Q: The target is an aldehyde-activating protein from Mesorhizobium: MPNDTRRSGSCLCGGIQFSVTGDPFRIGLCHCKDCRKASGSAFSAFAVWPLEAFETTGIVSSYGDRSFCPTCGGRVPLVRENEVEVTIGSLDEVPTEGLEPSYELWVNRREHWLQRLPAARQFEHDRVDDEPTNRTAGPISDGVETASSLPQRKSA

The starting minibinder is: GRRALAERLFAEQQAFAARRPGLAMSYQATIPLEPGEDEVELPVRARGLSDEENRRLREEFLRVAARAGLVPPTASPDAMRVRPRAQ

In silico complex, binder last:
């Protein structure tokens, strides 16, 4: 049976309303400088859904690839070509059941007082769909996964 | 300017969606803040429609918005953006 679970969210003042349905493609944390500055937090927690799972209404401001409410400043989902990235903090039901991160990005920027998530893959930079970072040096001729087919952010 | 245009476009999107209560419509008016950006983006779509059906939905909205004086008649459903008129 397909998963029909619907999750609603909004900016702080409620002027932008959105929902996502079903399971996300992936759930992560990012410690990079841009995520910190855009959120005002020491990291961003996000989940990514297919675009067809996403509904929204409202007036939105954007800067680079960041979207937010022009009235209250609250972060709202970032729409890409075929997917939408939702900051988990903008979802209405808390705590969010079933949205545990499976990876962390830019982990050399993680604050010293934060512990790594034990089950999450650790990436030095952006996510790539290549050999896991937990591999030790091995024979050079072993297979190498290519980068993920999903587009990566290019803006600073 | 762009904020006033975005508010009028959003009101028109709301009215357009209200005339279609059986559709799960998504719409927003987006104001990019980078220097040199002067257009408002105005995506409209509905869940459960094919890409072609959503394109026709966007065309229909653009005709309504053009009749309201909010977009030029040449506005494209493939780009869904519009520049405010010169003041």
């Amino acid at each position: 049976m397909p998963n029909d679970t619907r999750r609603s969210g909004s900016c702080l003042c409620g002027g932008i309303q959105f929902s996502v349905t079903g399971d996300p493609f992936r759930i992560g944390l990012c410690h990079c400088k841009d995520c910190r500055k855009a959120s005002g937090s020491a990291f961003s927690a996000f989940a990514v859904w297919p675009l067809e799972a996403f509904e929204t209404t409202g007036i939105v401001s954007s800067y680079g690839d960041r979207s937010f409410c022009p009235t209250c400043g609250g972060r709202v989902p970032l729409v890409r070509e075929n997917e939408v990235e939702v900051t988990i903090g903008s979802l209405d039901e808390v705590p969010t059941e079933g949205l545990e991160p499976s990876y962390e990005l830019w982990v050399n920027r993680r604050e010293h007082w934060l512990q790594r998530l034990p089950a999450a893959r650790q990436f030095e930079h952006d996510r790539v769909d290549d050999e896991p970072t937990n591999r030790t040096a091995g024979p050079i001729s072993d297979g190498v996964e290519t980068a993920s087919s999903l587009p990566q952010r290019k803006s600073a | 300017g762009r904020r006033a245009l975005a508010e009028r476009l959003f009101a028109e999107q709301q009215a357009f969606a209200a005339r279609r209560p059986g559709l799960a419509m998504s719409y927003q008016a987006t104001i990019p803040l980078e220097p040199g950006e002067d257009e408002v983006e105005l995506p409209v779509r509905a869940r459960g429609l094919s890409d072609e059906e959503n394109r026709r939905l966007r065309e229909e909205f653009l005709r309504v918005a053009a009749r309201a004086g909010l977009v030029p008649p040449t506005a494209s459903p493939d780009a869904m953006r519009v520049r405010p008129r010169a003041q």

A: All structures and binding outcomes here are predictions from modelled interfaces, not measurements.

Q: Would the binder substitutions Ala29 to Phe and Pro32 to Gln tighten or loosen the predicted grip?

A: Loosen it greatly, in the model. Ala29 makes backbone hydrogen bonds with target Gly58 and Val60, while Pro32 only grazes the target. The variant has no reliable pose, so crowding by the ring is only a guess. The starting design stays.

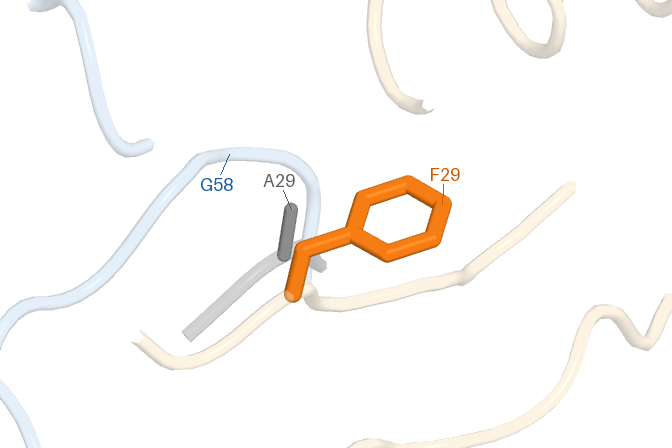
Ala29 to Phe near Gly58, with the old side chain gray, the new one orange and target residues blue. The close-ups each come from a single predicted structure, whose polar contacts are dashed; the description keeps to bonds found in a majority of the models.

Q: Do Arg3 to Tyr, Ser26 to Glu and Arg47 to Tyr improve predicted binding?

A: No, it falls sharply, and no dependable pose emerges. Originally Ser26 rests against target Glu55 and Arg47 forms a salt bridge with it. Removing that positive partner while adding a negative neighbour plausibly hurts. All three are dropped.

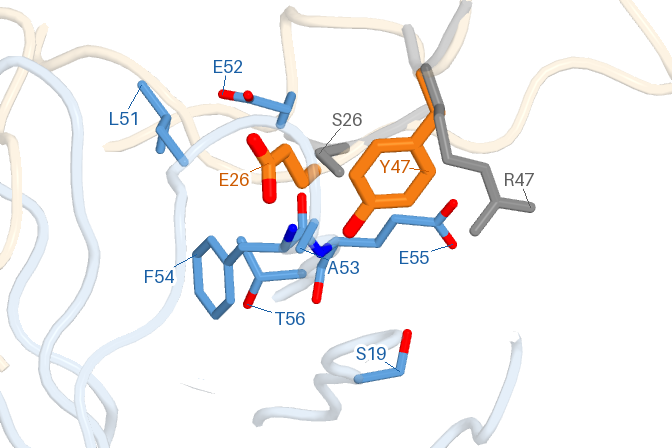
Arg47 to Tyr and Ser26 to Glu, laid onto the earlier pose, near target Phe54, Glu55 and Thr56.

Q: Is the binder improved by Ala24 to Val and Leu33 to Gln?

A: It appears so, and this becomes the best design so far. Loop residue 33 trades packing on target Phe68 for packing on Ser62 and a hydrogen bond to Ser61. An amide may suit these serines, though Val24, still only brushing the target, could contribute.

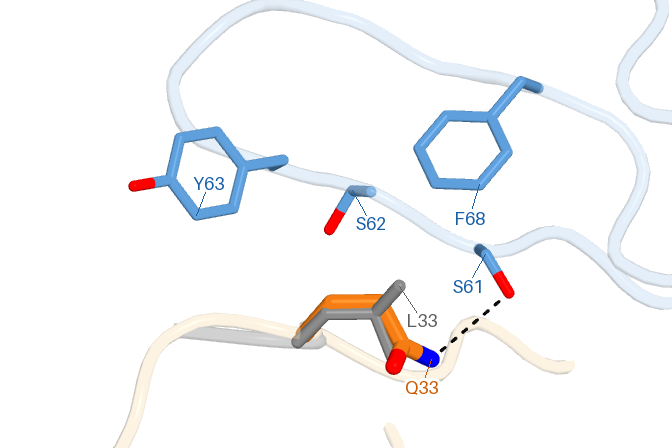
Leu33 to Gln beside target Ser61, Ser62 and Phe68.

Q: Would Phe10 to Leu and Gln28 to Asn tighten or loosen the modelled grip?

A: Loosen it greatly, so neither is kept. Phe10, on the first helix, covers target Thr57, Gly58 and Ile59, but Leu reaches only Gly58. Residue 28 shifts from target Val60 to Thr56. The shorter side chains probably cover this strand less well.

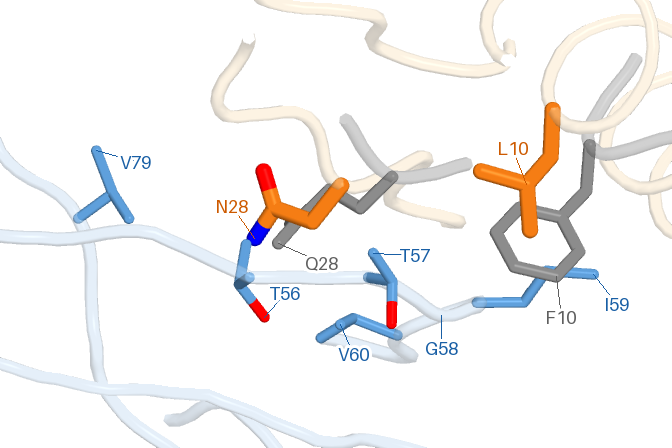
Gln28 to Asn and Phe10 to Leu along target Thr56 to Val60.

Q: Do Ile31 to Val, Glu34 to Asp and Pro43 to Phe raise predicted binding?

A: Yes, and all three carry forward. Pro43, on the second strand, has no steady contact, whereas Phe packs against target Leu51, Phe54, Thr56 and Val79. Covering that largely hydrophobic patch is the likeliest gain, though it is not isolated. Val31 keeps its backbone bonds but leaves target Ile59, and Asp34 preserves Glu's contacts.

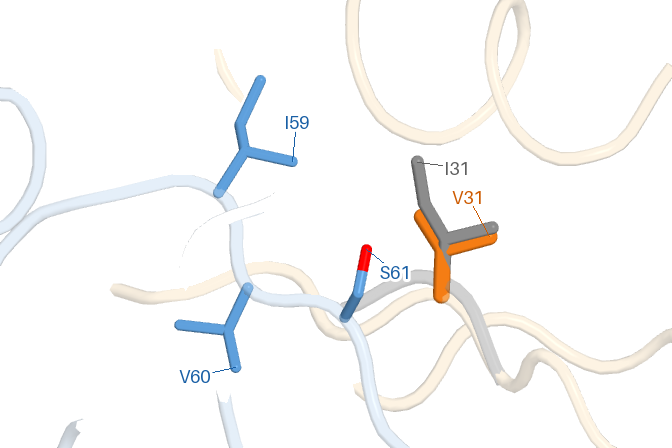
Ile31 to Val beside target Ile59, Val60 and Ser61.

Q: Is the design improved by Arg2 to Ala, Tyr27 to Phe and Ala79 to Arg?

A: It appears so, making this the best design so far. Residue 27 keeps its backbone bonds to target Thr56 and Gly58 but stops packing on Thr57; binder positions 2 and 79 make no lasting contact. Binder Ala6 and Arg45 gain packing on target Ile59 and Glu52, but the contacts give no clear explanation.

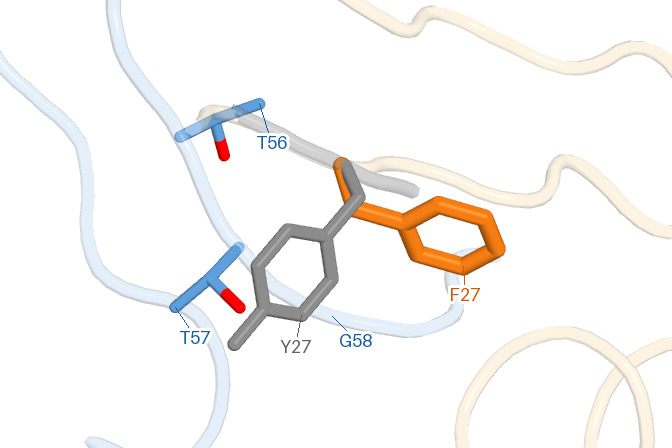
Tyr27 to Phe beside target Thr56, Thr57 and Gly58.

Q: Would Ala29 to Tyr, Gln33 to His and Phe43 to Leu tighten or loosen the predicted hold?

A: Loosen it substantially in the model, so they are discarded. Leu43 retains target Leu51 and Phe54 but loses Thr56 and Val79, suggesting it underfills the patch. Tyr29 adds packing on target Ile59 and His33 hydrogen-bonds to Ser61, yet neither rescues the variant.

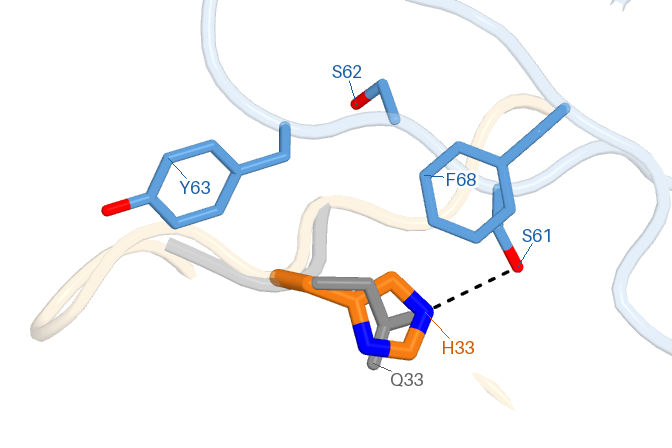
Gln33 to His beside target Ser61 and Ser62.

Q: Do Gln28 to Val, Ala29 to Pro and Thr30 to Ser strengthen predicted binding?

A: No, it is far weaker, and none stays. Proline has no backbone NH to donate, and residue 29's bond to target Gly58 disappears, as does binder Phe27's to Thr56. That probably frays the strand pairing. Val28 touches more of the target, while Ser30 loses Thr's packing on target Val60.

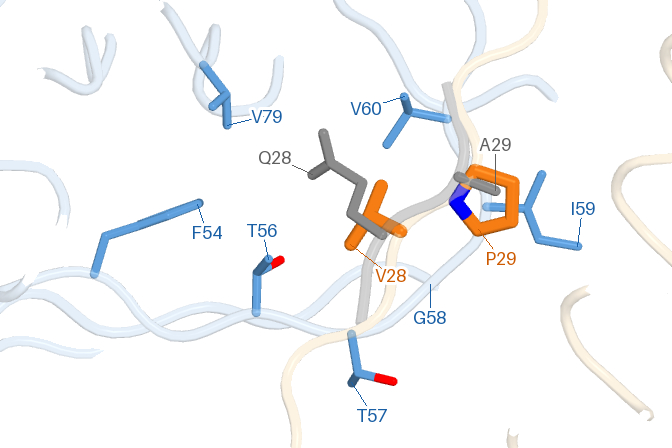
Gln28 to Val and Ala29 to Pro along target Thr56 to Val60.

Q: Is the binder improved by Met25 to Gln, Phe27 to Arg and Phe43 to His?

A: It appears not; predicted binding worsens and the set is dropped. Arg27 keeps the backbone bonds, and residue 25 loses only a glancing contact. His43 retains just target Leu51 of its four partners, so a smaller, polar ring seems a poor match there.

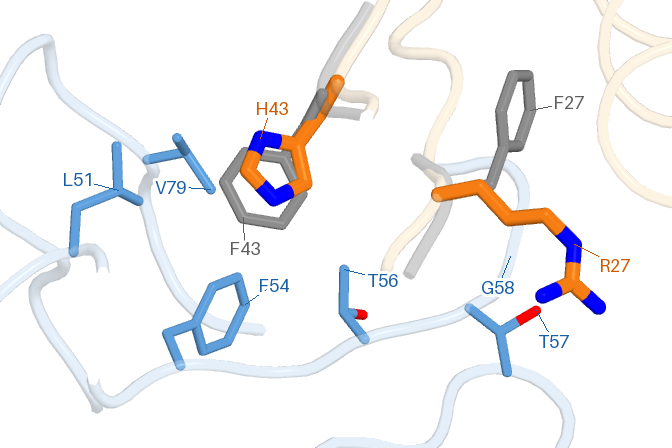
Phe43 to His and Phe27 to Arg near target Leu51, Phe54 and Thr56.

Q: Would Phe10 to Pro and Ser26 to His tighten or loosen the computed grip?

A: Loosen it greatly, so both are rejected. Pro10 loses target Gly58 and may distort the helix, since binder Ala6 and Glu7 also leave target Ile59. His26 gains a hydrogen bond to target Glu55 but gives up Ser's bond to the Thr56 backbone.

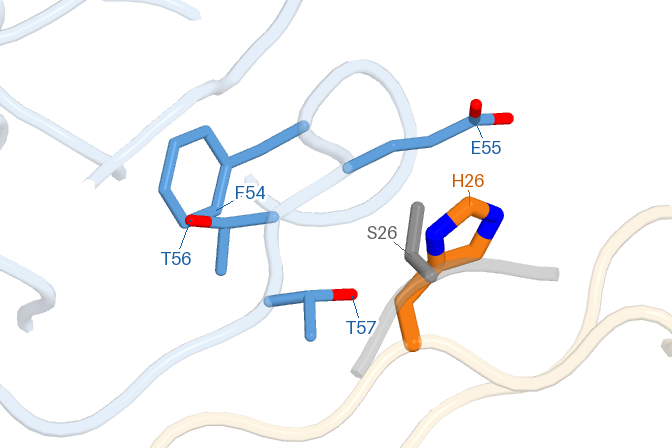
Ser26 to His beside target Glu55 and Thr56.

Q: Do Ala6 to Ile and Asp34 to Met increase predicted binding?

A: No, it drops steeply, and neither is retained. Met34 still packs on target Tyr63, but its side chain cannot replace Asp's hydrogen bond to the Gly64 backbone. Ile6 keeps touching target Ile59 while binder Glu7 loses it, perhaps because the extra bulk shifts the helix.

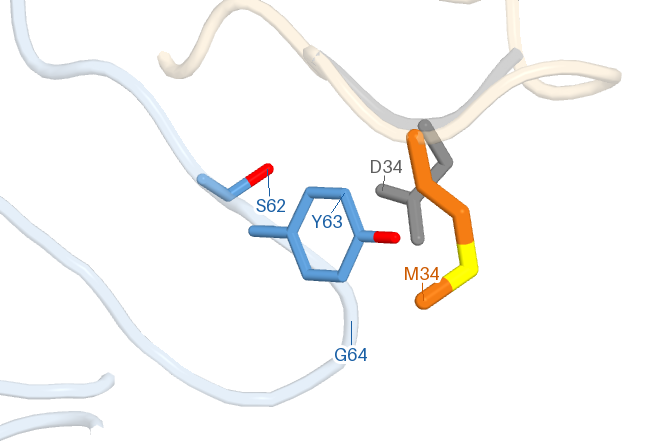
Asp34 to Met beside target Tyr63 and Gly64.

Q: Is the design improved by Phe27 to Arg and Gln28 to Leu?

A: It appears not; modelled binding worsens, so both go. Arg27 adds a hydrogen bond to target Thr57, and Leu28 adds packing on Gly58. However, the binder's helix loses contacts with target Ile59, and Phe43 loses Thr56. Local gains may cost fit elsewhere.

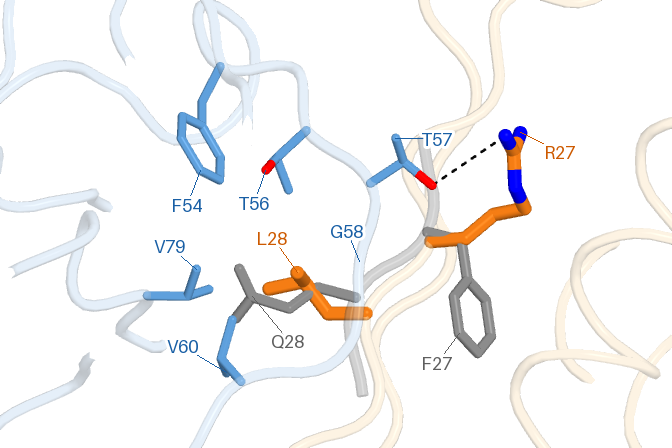
Gln28 to Leu and Phe27 to Arg near target Thr56, Thr57 and Gly58.

Q: Would Ala6 to Phe, Thr30 to Val and Pro32 to Arg tighten or loosen the predicted grip?

A: Loosen it greatly, in the model, and none is kept. Phe6 reaches target Gly58 and Ile59, but binder Phe10 loses both, as though displaced by the new ring. Val30 only skims target Val60, where Thr packs, and residue 32 remains peripheral.

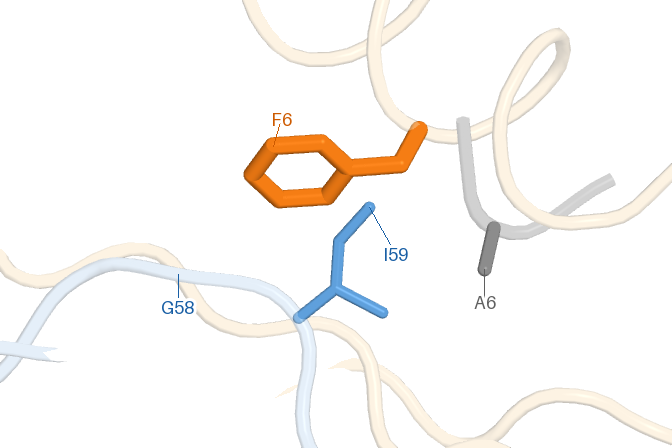
Ala6 to Phe beside target Gly58 and Ile59.

Q: Do Arg3 to Pro and Ala29 to Gly improve predicted binding?

A: No, it stays about the same, and the best design so far stands. Gly29 preserves both backbone bonds, which seem to matter more than Ala's methyl group. Residue 3 loses its packing on target Pro70 at no evident cost.

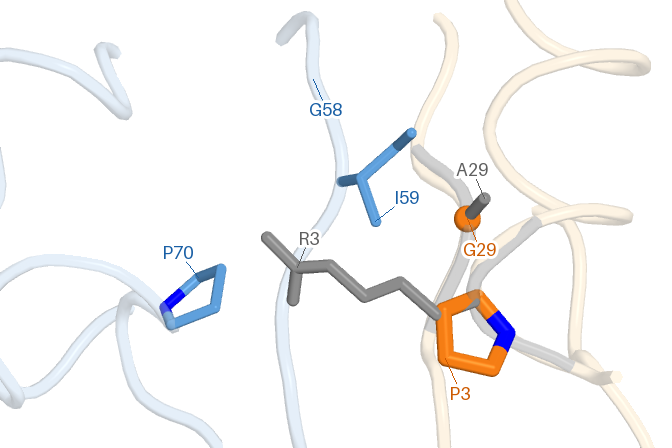
Ala29 to Gly and Arg3 to Pro near target Gly58, Ile59 and Pro70.

Q: Is the binder improved by Glu7 to Phe and Arg45 to Lys?

A: It appears not; predicted binding hardly changes, so neither is adopted. Phe7 packs on target Ile59 as Glu does, while binder Ala6 loses it. Lys45 swaps packing on target Glu52 for hydrogen bonds to the backbones of Leu51, Glu52 and Phe54. Gains and losses may cancel.

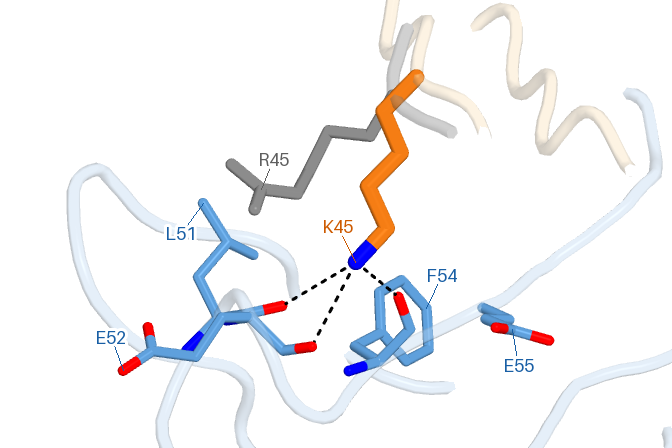
Arg45 to Lys near target Leu51, Glu52 and Phe54.

Q: Would Pro32 to Glu and Gln33 to Arg tighten or loosen the modelled hold?

A: Loosen it, so both are set aside. Arg33 keeps its contacts with target Ser62 but loses Ser61, and Glu32 makes only faint contact. That loss may matter, as may giving up proline's rigidity.

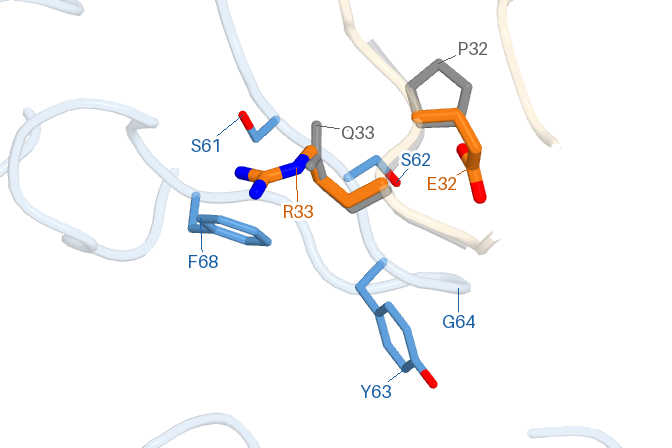
Gln33 to Arg and Pro32 to Glu near target Ser61, Ser62 and Gly64.

Q: Do Phe27 to Asn, Thr30 to Trp and Phe43 to Asn raise predicted binding?

A: No, it falls sharply, and all are dropped. Small, polar Asn43 loses all steady contact with the hydrophobic patch, the likeliest cause. Asn27 keeps its backbone bonds and Trp30 extends to target Val79 and Arg153, without compensating.

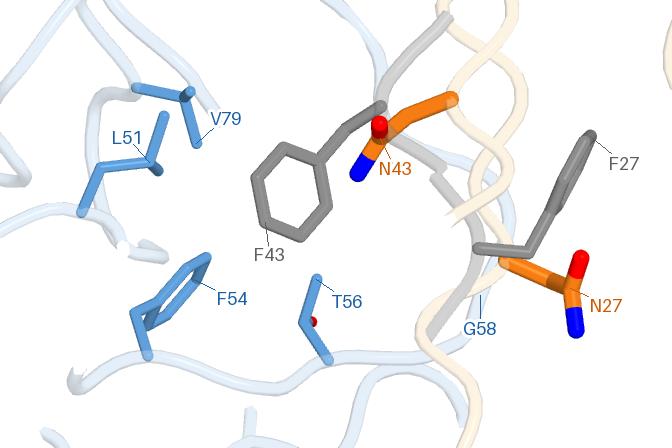
Phe27 to Asn and Phe43 to Asn near target Leu51, Phe54, Thr56 and Val79.

Q: Which design is best overall?

A: The one from the sixth trial, predicted to bind far better than the start, with a confidently modelled interface. It carries Ala2, Val24, Phe27, Val31, Gln33, Asp34, Phe43 and Arg79: GARALAERLFAEQQAFAARRPGLVMSFQATVPQDPGEDEVELFVRARGLSDEENRRLREEFLRVAARAGLVPPTASPDRMRVRPRAQ

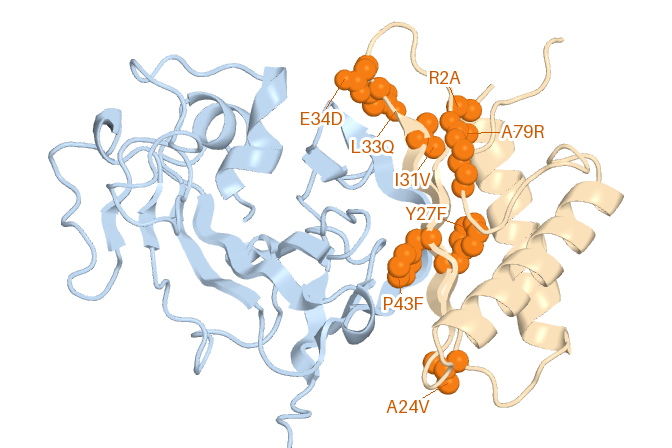
The final complex, target pale blue and binder pale orange, with side chains that differ from the start as orange spheres.

Q: What does this target want from a binder?

A: The predictions favor a strand that pairs with target Thr56, Gly58, Val60 and Ser62 through the backbones of binder residues 27, 29, 31 and 33. They favor Phe43 on the patch around target Leu51, Phe54 and Val79, and Phe10 over target Gly58 and Ile59, with small residues at binder positions 6 and 29.

At the edges, they favor polar groups: Gln33 by the target serines, an acidic residue 34 bonding to target Gly64, and Ser26 and Arg47 near target Glu55.

Because substitutions come in groups, individual preferences are inferences. They point away from proline at binder positions 10 and 29, bulk at 6 or 29, smaller or polar replacements for Phe43, and new contacts that displace existing ones.